Changing a minibinder against a DUF2237 domain-containing protein

The target, a DUF2237 domain-containing protein, has this sequence: MTDDLEDRNVYGTELEPCSTDPMTGFLRDGCCRRVEGDRGRHEICAVMTEEFLRFSRAQGNDLVTPRPEFEFPGLEPGDRWCLCVARWLEAVEADSAPPVVLEATHEAVLRDVEPDLLRDHEHEGRVDSGSGTEE

The starting design is a helical minibinder of 75 residues: RSVYEEMREFFKNNGLEEAFDYVKKQFGVTDEDMANMTAEELYKLVLDLIKEADLSESLKKRIKRGIILFWMLDH

Predicted complex (target, then binder):
């Protein structure tokens, strides 16, 4: 009786959606789920930065160029995306990792990533509800 | 270990092997033909074939989703 209760975030609570615009996740359901068969392990909800996107492209993982045939819109700074664990770790080693949204990051990541490392890259909370956009 | 063999295994694991085989037979494309292709050639070919295939829209959508998921494995 545990078929759908397995998707929890790194805090042990229900996994929150990462993004539906752009629609992310290995299953394209907005969530960074653990999925059997997803060898990339798209389990880290990251907030794209210009630095990371440039770095990732240089490493052979071009996340900027749209691929409409794969329903991939191309990412811009500020977009949230479910990144492959290995790609995120690669960026950490190069001091180029994007910040992560821990409530939307799957607990399975903790098998390969120390909690302190994730906390060190936690996405900053907003100081107001307007998210910095006024008019 | 060609990209085609990986793609075919992925389709098998997702219940799409029979539909994929049907499309290949409809257009006369063999496993050997596809095993000699690059990943980008395979993606283009499969997407072009399912567009013209005599399949329900539901099944075409499932195969297209399968291609997207397969592409996602490396991205």
């Amino acid at each position: 009786m545990t078929d759908d209760l397995e998707d929890r975030n790194v805090y042990g609570t229900e996994l929150e959606p990462c993004s539906t615009d752009p629609m992310t996740g290995f299953l394209r359901d907005g969530c960074c789920r653990r999925v059997e068969g997803d060898r990339g392990r798209h389990e880290i909800c990251a907030v794209m930065t210009e630095e990371f996107l440039r770095f990732s492209r240089a490493q052979g993982n071009d996340l900027v160029t749209p691929r409409p045939e794969f329903e991939f819109p191309g990412l811009e700074p500020g977009d949230r995306w479910c990144l492959c664990v290995a790609r995120w770790l690669e960026a950490v080693e190069a001091d180029s990792a994007p910040p992560v949204v821990l409530e939307a990051t799957h607990e399975a990541v903790l098998r390969d990533v120390e909690p302190d490392l994730l906390r060190d890259h936690e996405h900053e909370g907003r100081v107001d509800s307007g998210s910095g956009t006024e008019e | 270990r060609s990209v085609y063999e990986e793609m075919r295994e992925f389709f098998k694991n997702n219940g799409l092997e029979e539909a994929f085989d049907y499309v290949k037979k409809q257009f006369g494309v063999t496993d050997e033909d596809m095993a000699n292709m690059t990943a980008e050639e395979l993606y283009k070919l499969v997407l072009d074939l399912i567009k013209e295939a005599d399949l329900s829209e539901s099944l075409k959508k499932r195969i297209k989703r399968g291609i997207i998921l397969f592409w996602m494995l490396d991205h």

The site consists mostly of target loops. Binder helix 5 lays Ile67, Ile68 and Trp71 against the target's Phe70, and Leu69, Met72 and Leu73 against its Phe26. Helix 4 adds Tyr43 and Leu47, while helix 1 adds Phe10. Acidic binder residues form salt bridges with the target's Arg39 and Arg67.

All structures and binding effects described here come from computation, not measurement. Each step alters the best design so far, called the incumbent, and is compared with it.

Model output for Tyr43Gln with Lys64Arg shows impaired binding. In the incumbent, Tyr43 on helix 4 rests on the target's Phe70, while Lys64 on helix 5 only grazes the target's Glu69. The variant has no reliable placement, so its contacts cannot be read. Losing an aromatic partner for Phe70 could matter, but this step cannot separate the changes. Both are dropped.

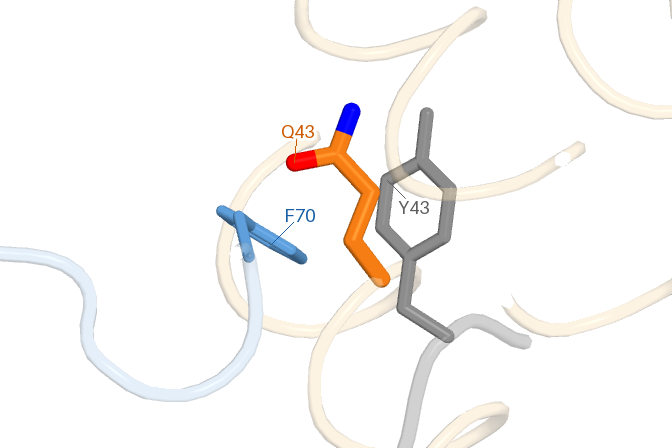
Tyr43Gln beside target Phe70, with the old side chain in gray, the new one in orange and target residues in blue. Throughout, dashed lines are the polar contacts of just the one model drawn; the text counts only contacts that most of the models share.

Relative to the incumbent, Ile67Ala with Trp71Phe is predicted to disfavor complex formation. Both helix 5 residues originally touch the target's Phe70, and Trp71 also reaches its Phe72. Each replacement is smaller, which may leave these rings poorly covered, though the new pose is too uncertain to tell. Neither is kept.

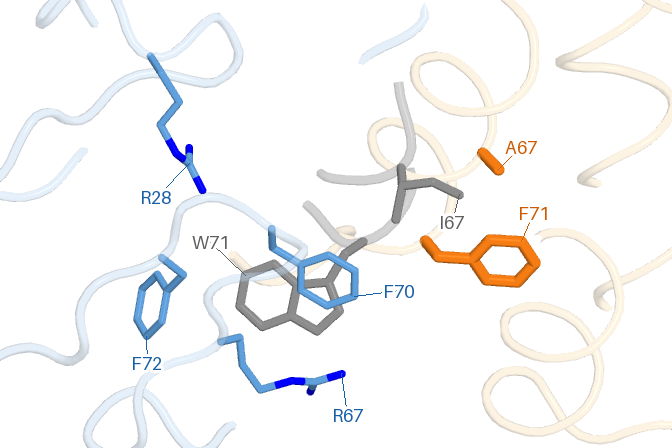
Trp71Phe and Ile67Ala with target Arg28, Arg67, Phe70 and Phe72.

Arg65Pro versus the incumbent comes out about equivalent in predicted binding. Arg65, on helix 5, donates a hydrogen bond to the backbone of the target's Leu27. Proline makes no consistent contact, and binder Ile67 also loses touch with target Phe70. Both interactions therefore look dispensable, but with nothing gained the incumbent stands.

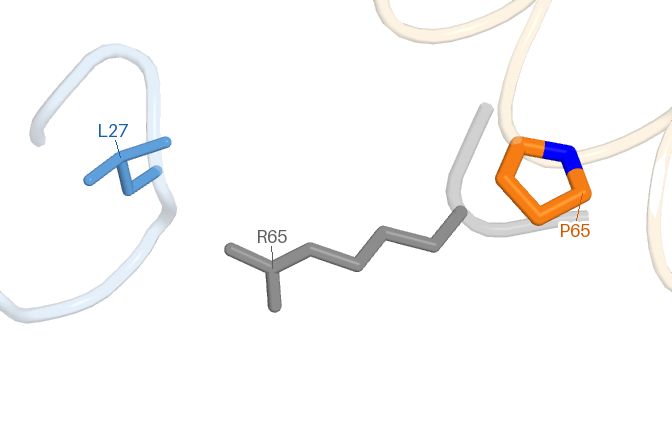
Arg65Pro near target Leu27.

Next come Ile67Leu and Trp71Glu, and modelled binding worsens sharply. The original pair covers the target's Phe70 and Phe72, whereas the variant finds no dependable pose. A carboxylate is costly to bury against aromatic rings, which offers one explanation, although the leucine's share is unknown. Both are discarded.

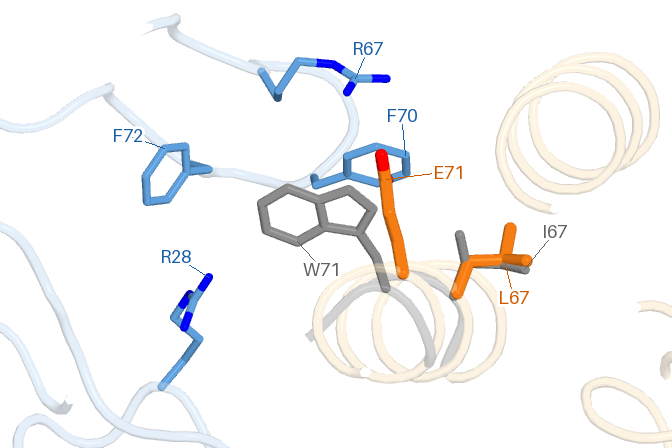
Trp71Glu and Ile67Leu, laid onto the earlier design's pose, with target Arg28, Arg67, Phe70 and Phe72.

Trp71Met greatly weakens predicted binding. With this single change, the packing on the target's Phe70 and Phe72 gives way to an uncertain pose. Methionine is hydrophobic too, so a greasy side chain is apparently not enough, and the broad, rigid face of tryptophan seems to count. Trp71 stays.

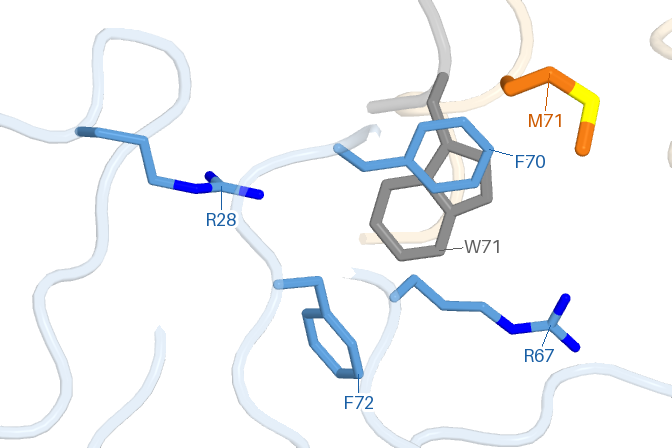
Trp71Met with target Arg28, Arg67, Phe70 and Phe72.

Trp71Gln, when placed in the incumbent, shifts computed binding very unfavorably. Again no trustworthy arrangement replaces the contacts with the target's two phenylalanines. Glutamine is polar but neutral, and like methionine it lacks the large ring system, which is probably their shared shortcoming. It is set aside.

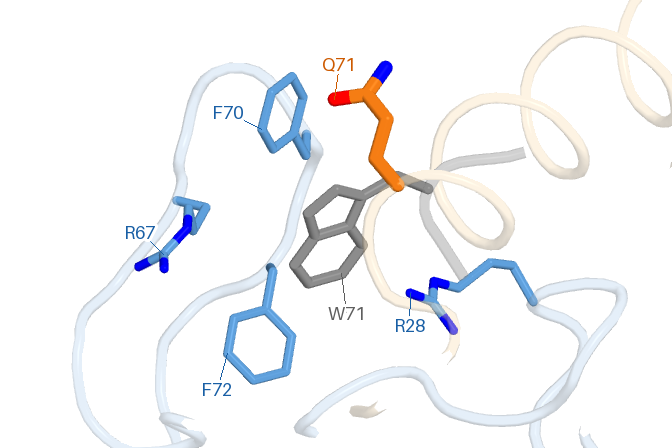
Trp71Gln with target Arg28, Arg67, Phe70 and Phe72.

Model output for Met72Ile shows severely impaired binding. Met72, on helix 5, lies against the target's Phe26 and Arg28, and its backbone hydrogen-bonds to the target's His42. The variant cannot be placed with confidence. Isoleucine branches close to the backbone and may not fit where a slender, flexible methionine does. Met72 remains.

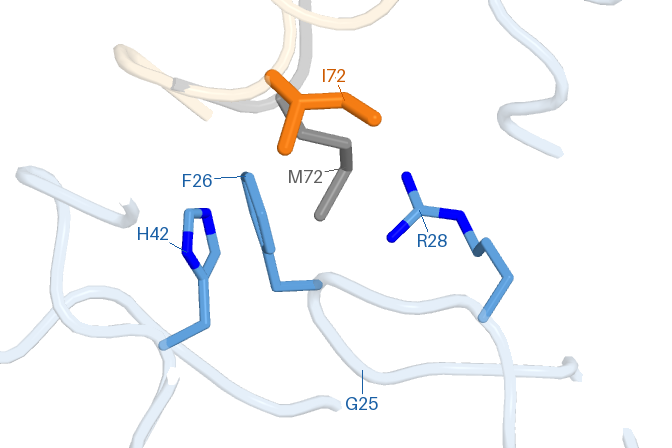
Met72Ile with target Phe26, Arg28 and His42.

Relative to the incumbent, Ala53Gly is predicted to favor complex formation. Position 53 sits in a binder loop and has no lasting contact with the target as either residue, so contacts do not explain the gain. Glycine permits more backbone conformations and might let the neighboring helices settle differently. This variant becomes the incumbent.

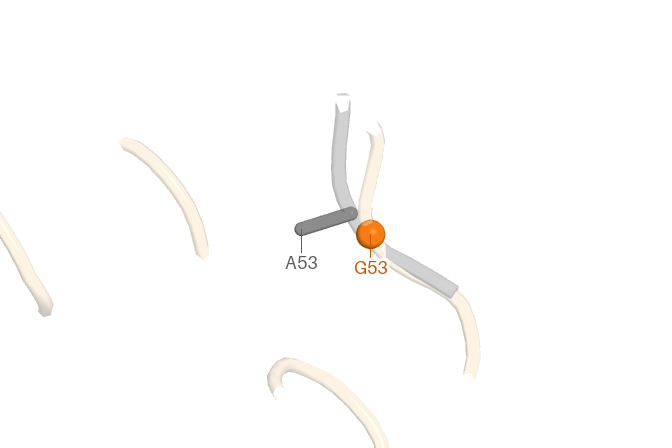
Ala53Gly, with the old binder laid onto the new pose and no target residue close enough to draw.

Asp74Gly with His75Arg, set against the incumbent, is stronger in predicted binding. Asp74 ends helix 5 and began in a salt bridge with the target's Arg39, but in the current incumbent it makes a backbone hydrogen bond to the target's Arg87, which glycine preserves. The terminal His75 packs against target Asn61 and hydrogen-bonds through the backbone to target Trp81. Arginine instead forms both backbone and side-chain hydrogen bonds with Asn61, despite lying near the like-charged target Arg67. Binder Trp71 also gains packing on that Arg67. Neither change can be credited alone, and both are carried forward.

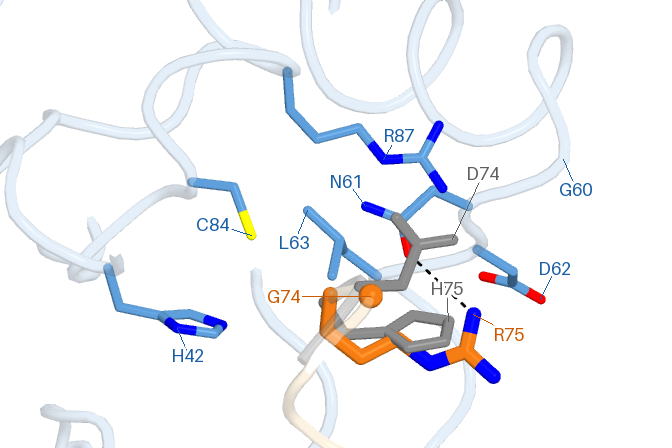
His75Arg and Asp74Gly with target residues including His42, Asn61, Asp62 and Arg87.

The following step brings Tyr43Ser and Ile68Leu, and modelled binding worsens greatly. Both original residues touch the target's Phe70, and Ile68 on helix 5 also meets its Glu71. The variant has no credible pose. Removing a ring and reshaping a nearby side chain may disturb the packing around Phe70 from two sides, but the blame cannot be divided. The incumbent is retained.

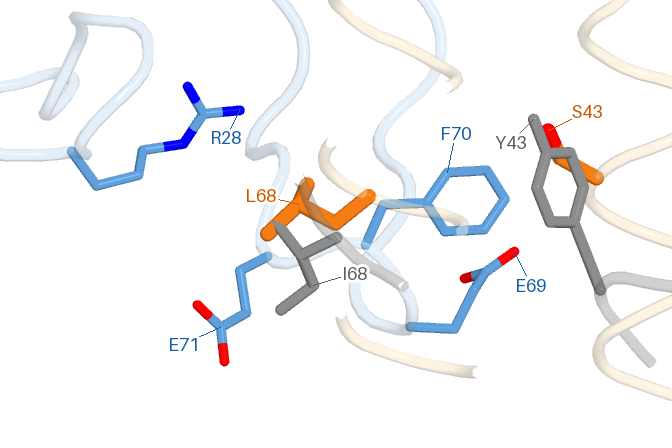
Ile68Leu and Tyr43Ser with target Arg28, Glu69, Phe70 and Glu71.

Arg75Ile markedly weakens predicted binding. The terminal arginine hydrogen-bonds to the target's Asn61, and with isoleucine the whole pose becomes doubtful. Histidine and arginine both have side chains able to hydrogen-bond, while isoleucine does not, suggesting that this end of the binder needs a polar residue. Arg75 is kept.

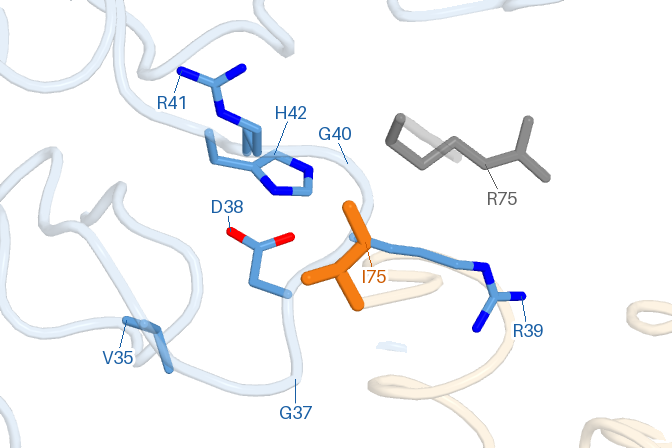
Arg75Ile, laid onto the earlier design's pose, with target residues including Asp38, Arg39, Arg41 and His42.

Leu69Gln, when placed in the incumbent, shifts computed binding favorably. Both side chains pack from helix 5 against the target's Phe26, so the contacts offer no clear reason. Perhaps glutamine's methylene groups maintain the packing while its amide is more comfortable in the surrounding water. Gln69 joins the incumbent.

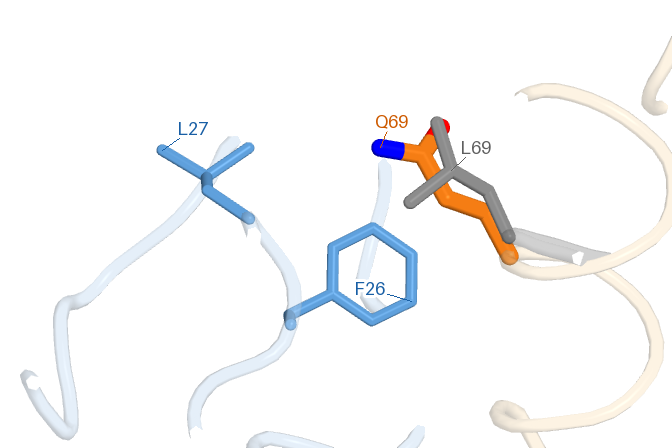
Leu69Gln with target Phe26 and Leu27.

Model output for Gln69Leu with Trp71Leu shows heavily impaired binding. Before the change, Gln69 touches the target's Phe26 and Trp71 spans its Arg67, Phe70 and Phe72. Afterwards the pose is unresolved. The pair undoes the previous gain and removes a tryptophan already shown to be sensitive, so both may contribute. Neither goes forward.

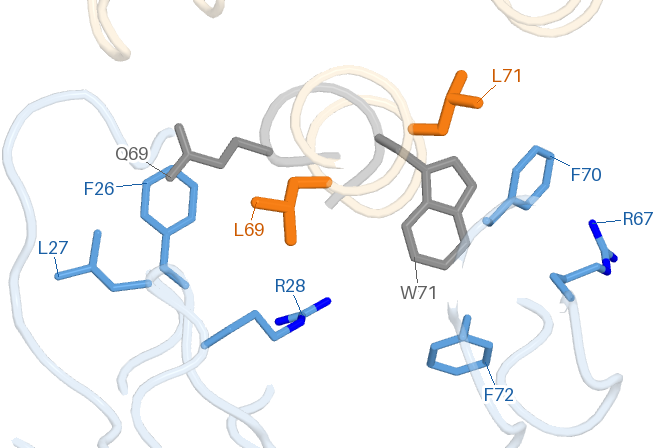
Trp71Leu and Gln69Leu with target Phe26, Arg67, Phe70 and Phe72.

Relative to the incumbent, Phe10Ile is predicted to strongly disfavor complex formation. By now Phe10, on helix 1, only brushes the target's Phe26, Gly37 and Arg39. Isoleucine retains just a faint touch on Gly37, while binder Ile67 regains target Phe70. Such small differences hardly explain the loss, and the ring may instead support the binder's own fold. Phe10 stays.

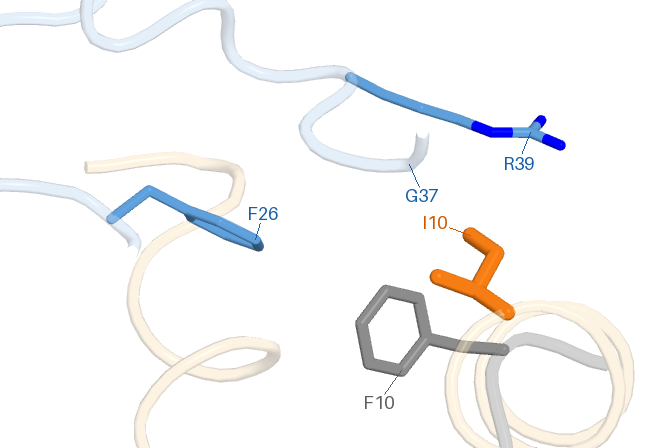
Phe10Ile with target Phe26, Gly37 and Arg39.

Met72Tyr with Leu73Trp is much weaker than the incumbent in predicted binding. Tyr72 keeps the packing on target Arg28 and the backbone bond to target His42, but trades packing on Phe26 and His42 for the target's Trp81. Trp73 keeps leucine's contacts with target Phe26, Asp38 and Arg39, and adds a hydrogen bond to the backbone of target Gly37. New contacts evidently need not help, and two bulky rings may crowd this end of helix 5. The pair is dropped.

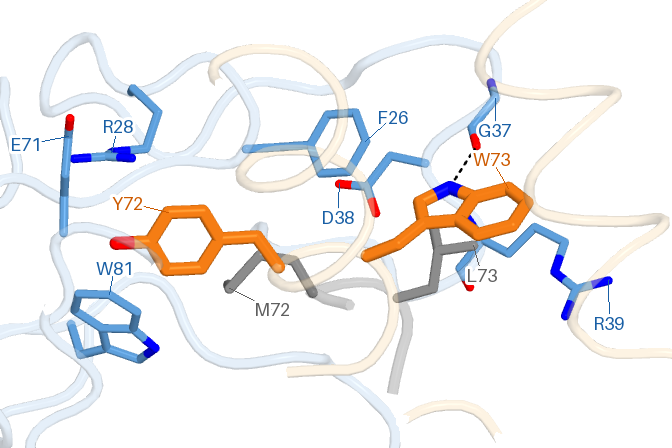
Met72Tyr and Leu73Trp with target residues including Phe26, Arg28, Gly37, Arg39 and Trp81.

Now Tyr43Leu and Gln69Arg are tried together, and modelled binding worsens substantially. Leu43 still packs on the target's Phe70 and Arg69 on its Phe26. Binder Ile67 and Arg75 even add packing on target Phe70 and Asn61, respectively, so the contacts do not account for the decline. A lost aromatic ring or an extra positive charge near the target's arginines could be responsible. Neither change is adopted.

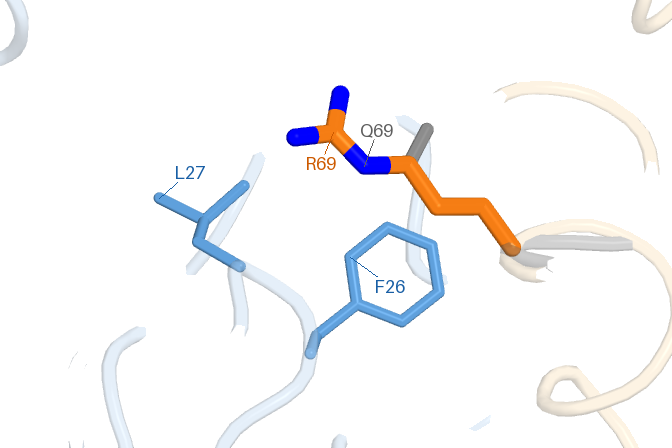
Gln69Arg with target Phe26 and Leu27.

Leu47Thr weakens predicted binding. Leu47, on helix 4, packs against the target's Glu69 and Phe70, whereas the shorter, more polar threonine scarcely reaches Glu69. A salt bridge appears between binder Lys64 and target Glu71, but it seems not to repay the lost hydrophobic contact. Leu47 remains.

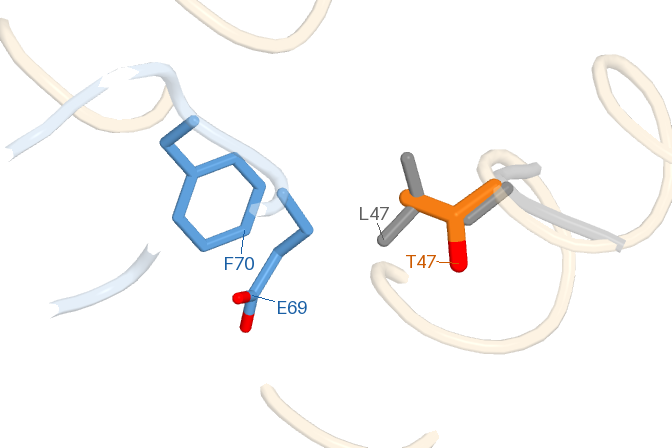
Leu47Thr with target Glu69 and Phe70.

Lys64Arg, when placed in the incumbent, leaves computed binding about where it was. Lysine skims the target's Glu69, and arginine skims both Glu69 and Glu71, keeping the same charge without a firm interaction. This hints that Tyr43Gln caused the loss in the first step, although the incumbent has changed since then. Lys64 is retained.

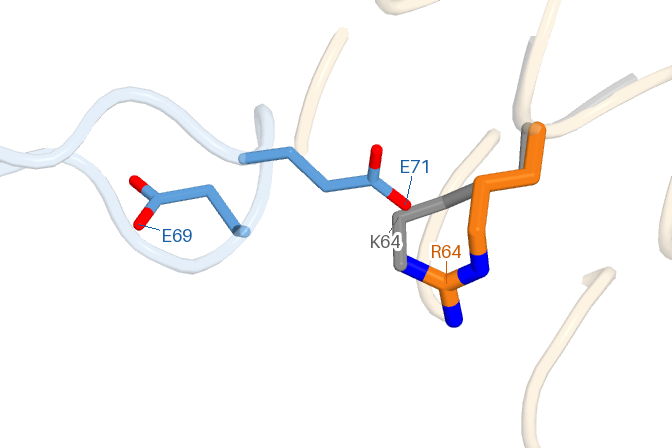
Lys64Arg with target Glu69 and Glu71.

The best design overall carries Ala53Gly, Leu69Gln, Asp74Gly and His75Arg. It has a confidently modelled interface and is predicted to bind far better than the starting design.

Its sequence is: RSVYEEMREFFKNNGLEEAFDYVKKQFGVTDEDMANMTAEELYKLVLDLIKEGDLSESLKKRIKRGIIQFWMLGR

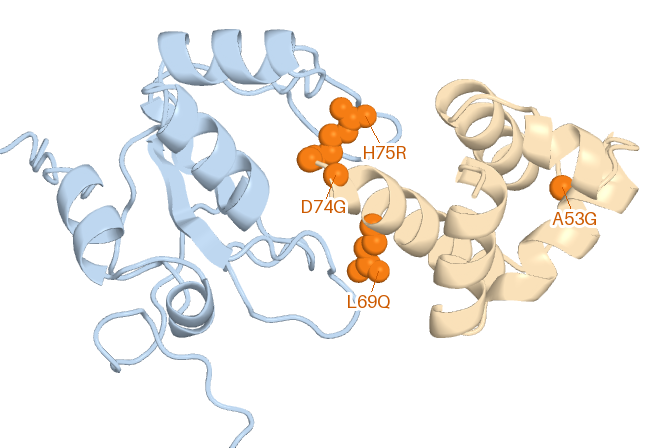
The whole final complex, with the target in pale blue, the binder in pale orange and side chains that differ from the start as orange spheres.

For this target, the predictions favor close packing around two aromatic patches. At the target's Phe70 and Phe72, the clearest preference is for tryptophan at binder position 71, supported by a hydrophobic Leu47. Binder Tyr43 and Ile68 also cover Phe70 and are worth keeping, though they were only changed in pairs. At the target's Phe26, the favored binder residues are a flexible Met72, a neutral, polar Gln69 and, less certainly, Leu73.

Around these patches, the models favor a polar terminus, with binder Arg75 hydrogen-bonding to target Asn61 and the backbone of Gly74 to target Arg87. Binder Glu6 and Glu40 pair with target Arg39 and Arg67, though neither was tested. Binder Phe10 and Gly53 are preferred despite little or no direct contact, while positions 64 and 65 tolerate the changes tried.

The predictions argue against smaller side chains at binder position 71, isoleucine at 10, 72 or 75, threonine at 47, and large aromatics at 72 and 73 together. An added hydrogen bond or salt bridge appears to be poor compensation for disturbing the fit against the target's phenylalanines.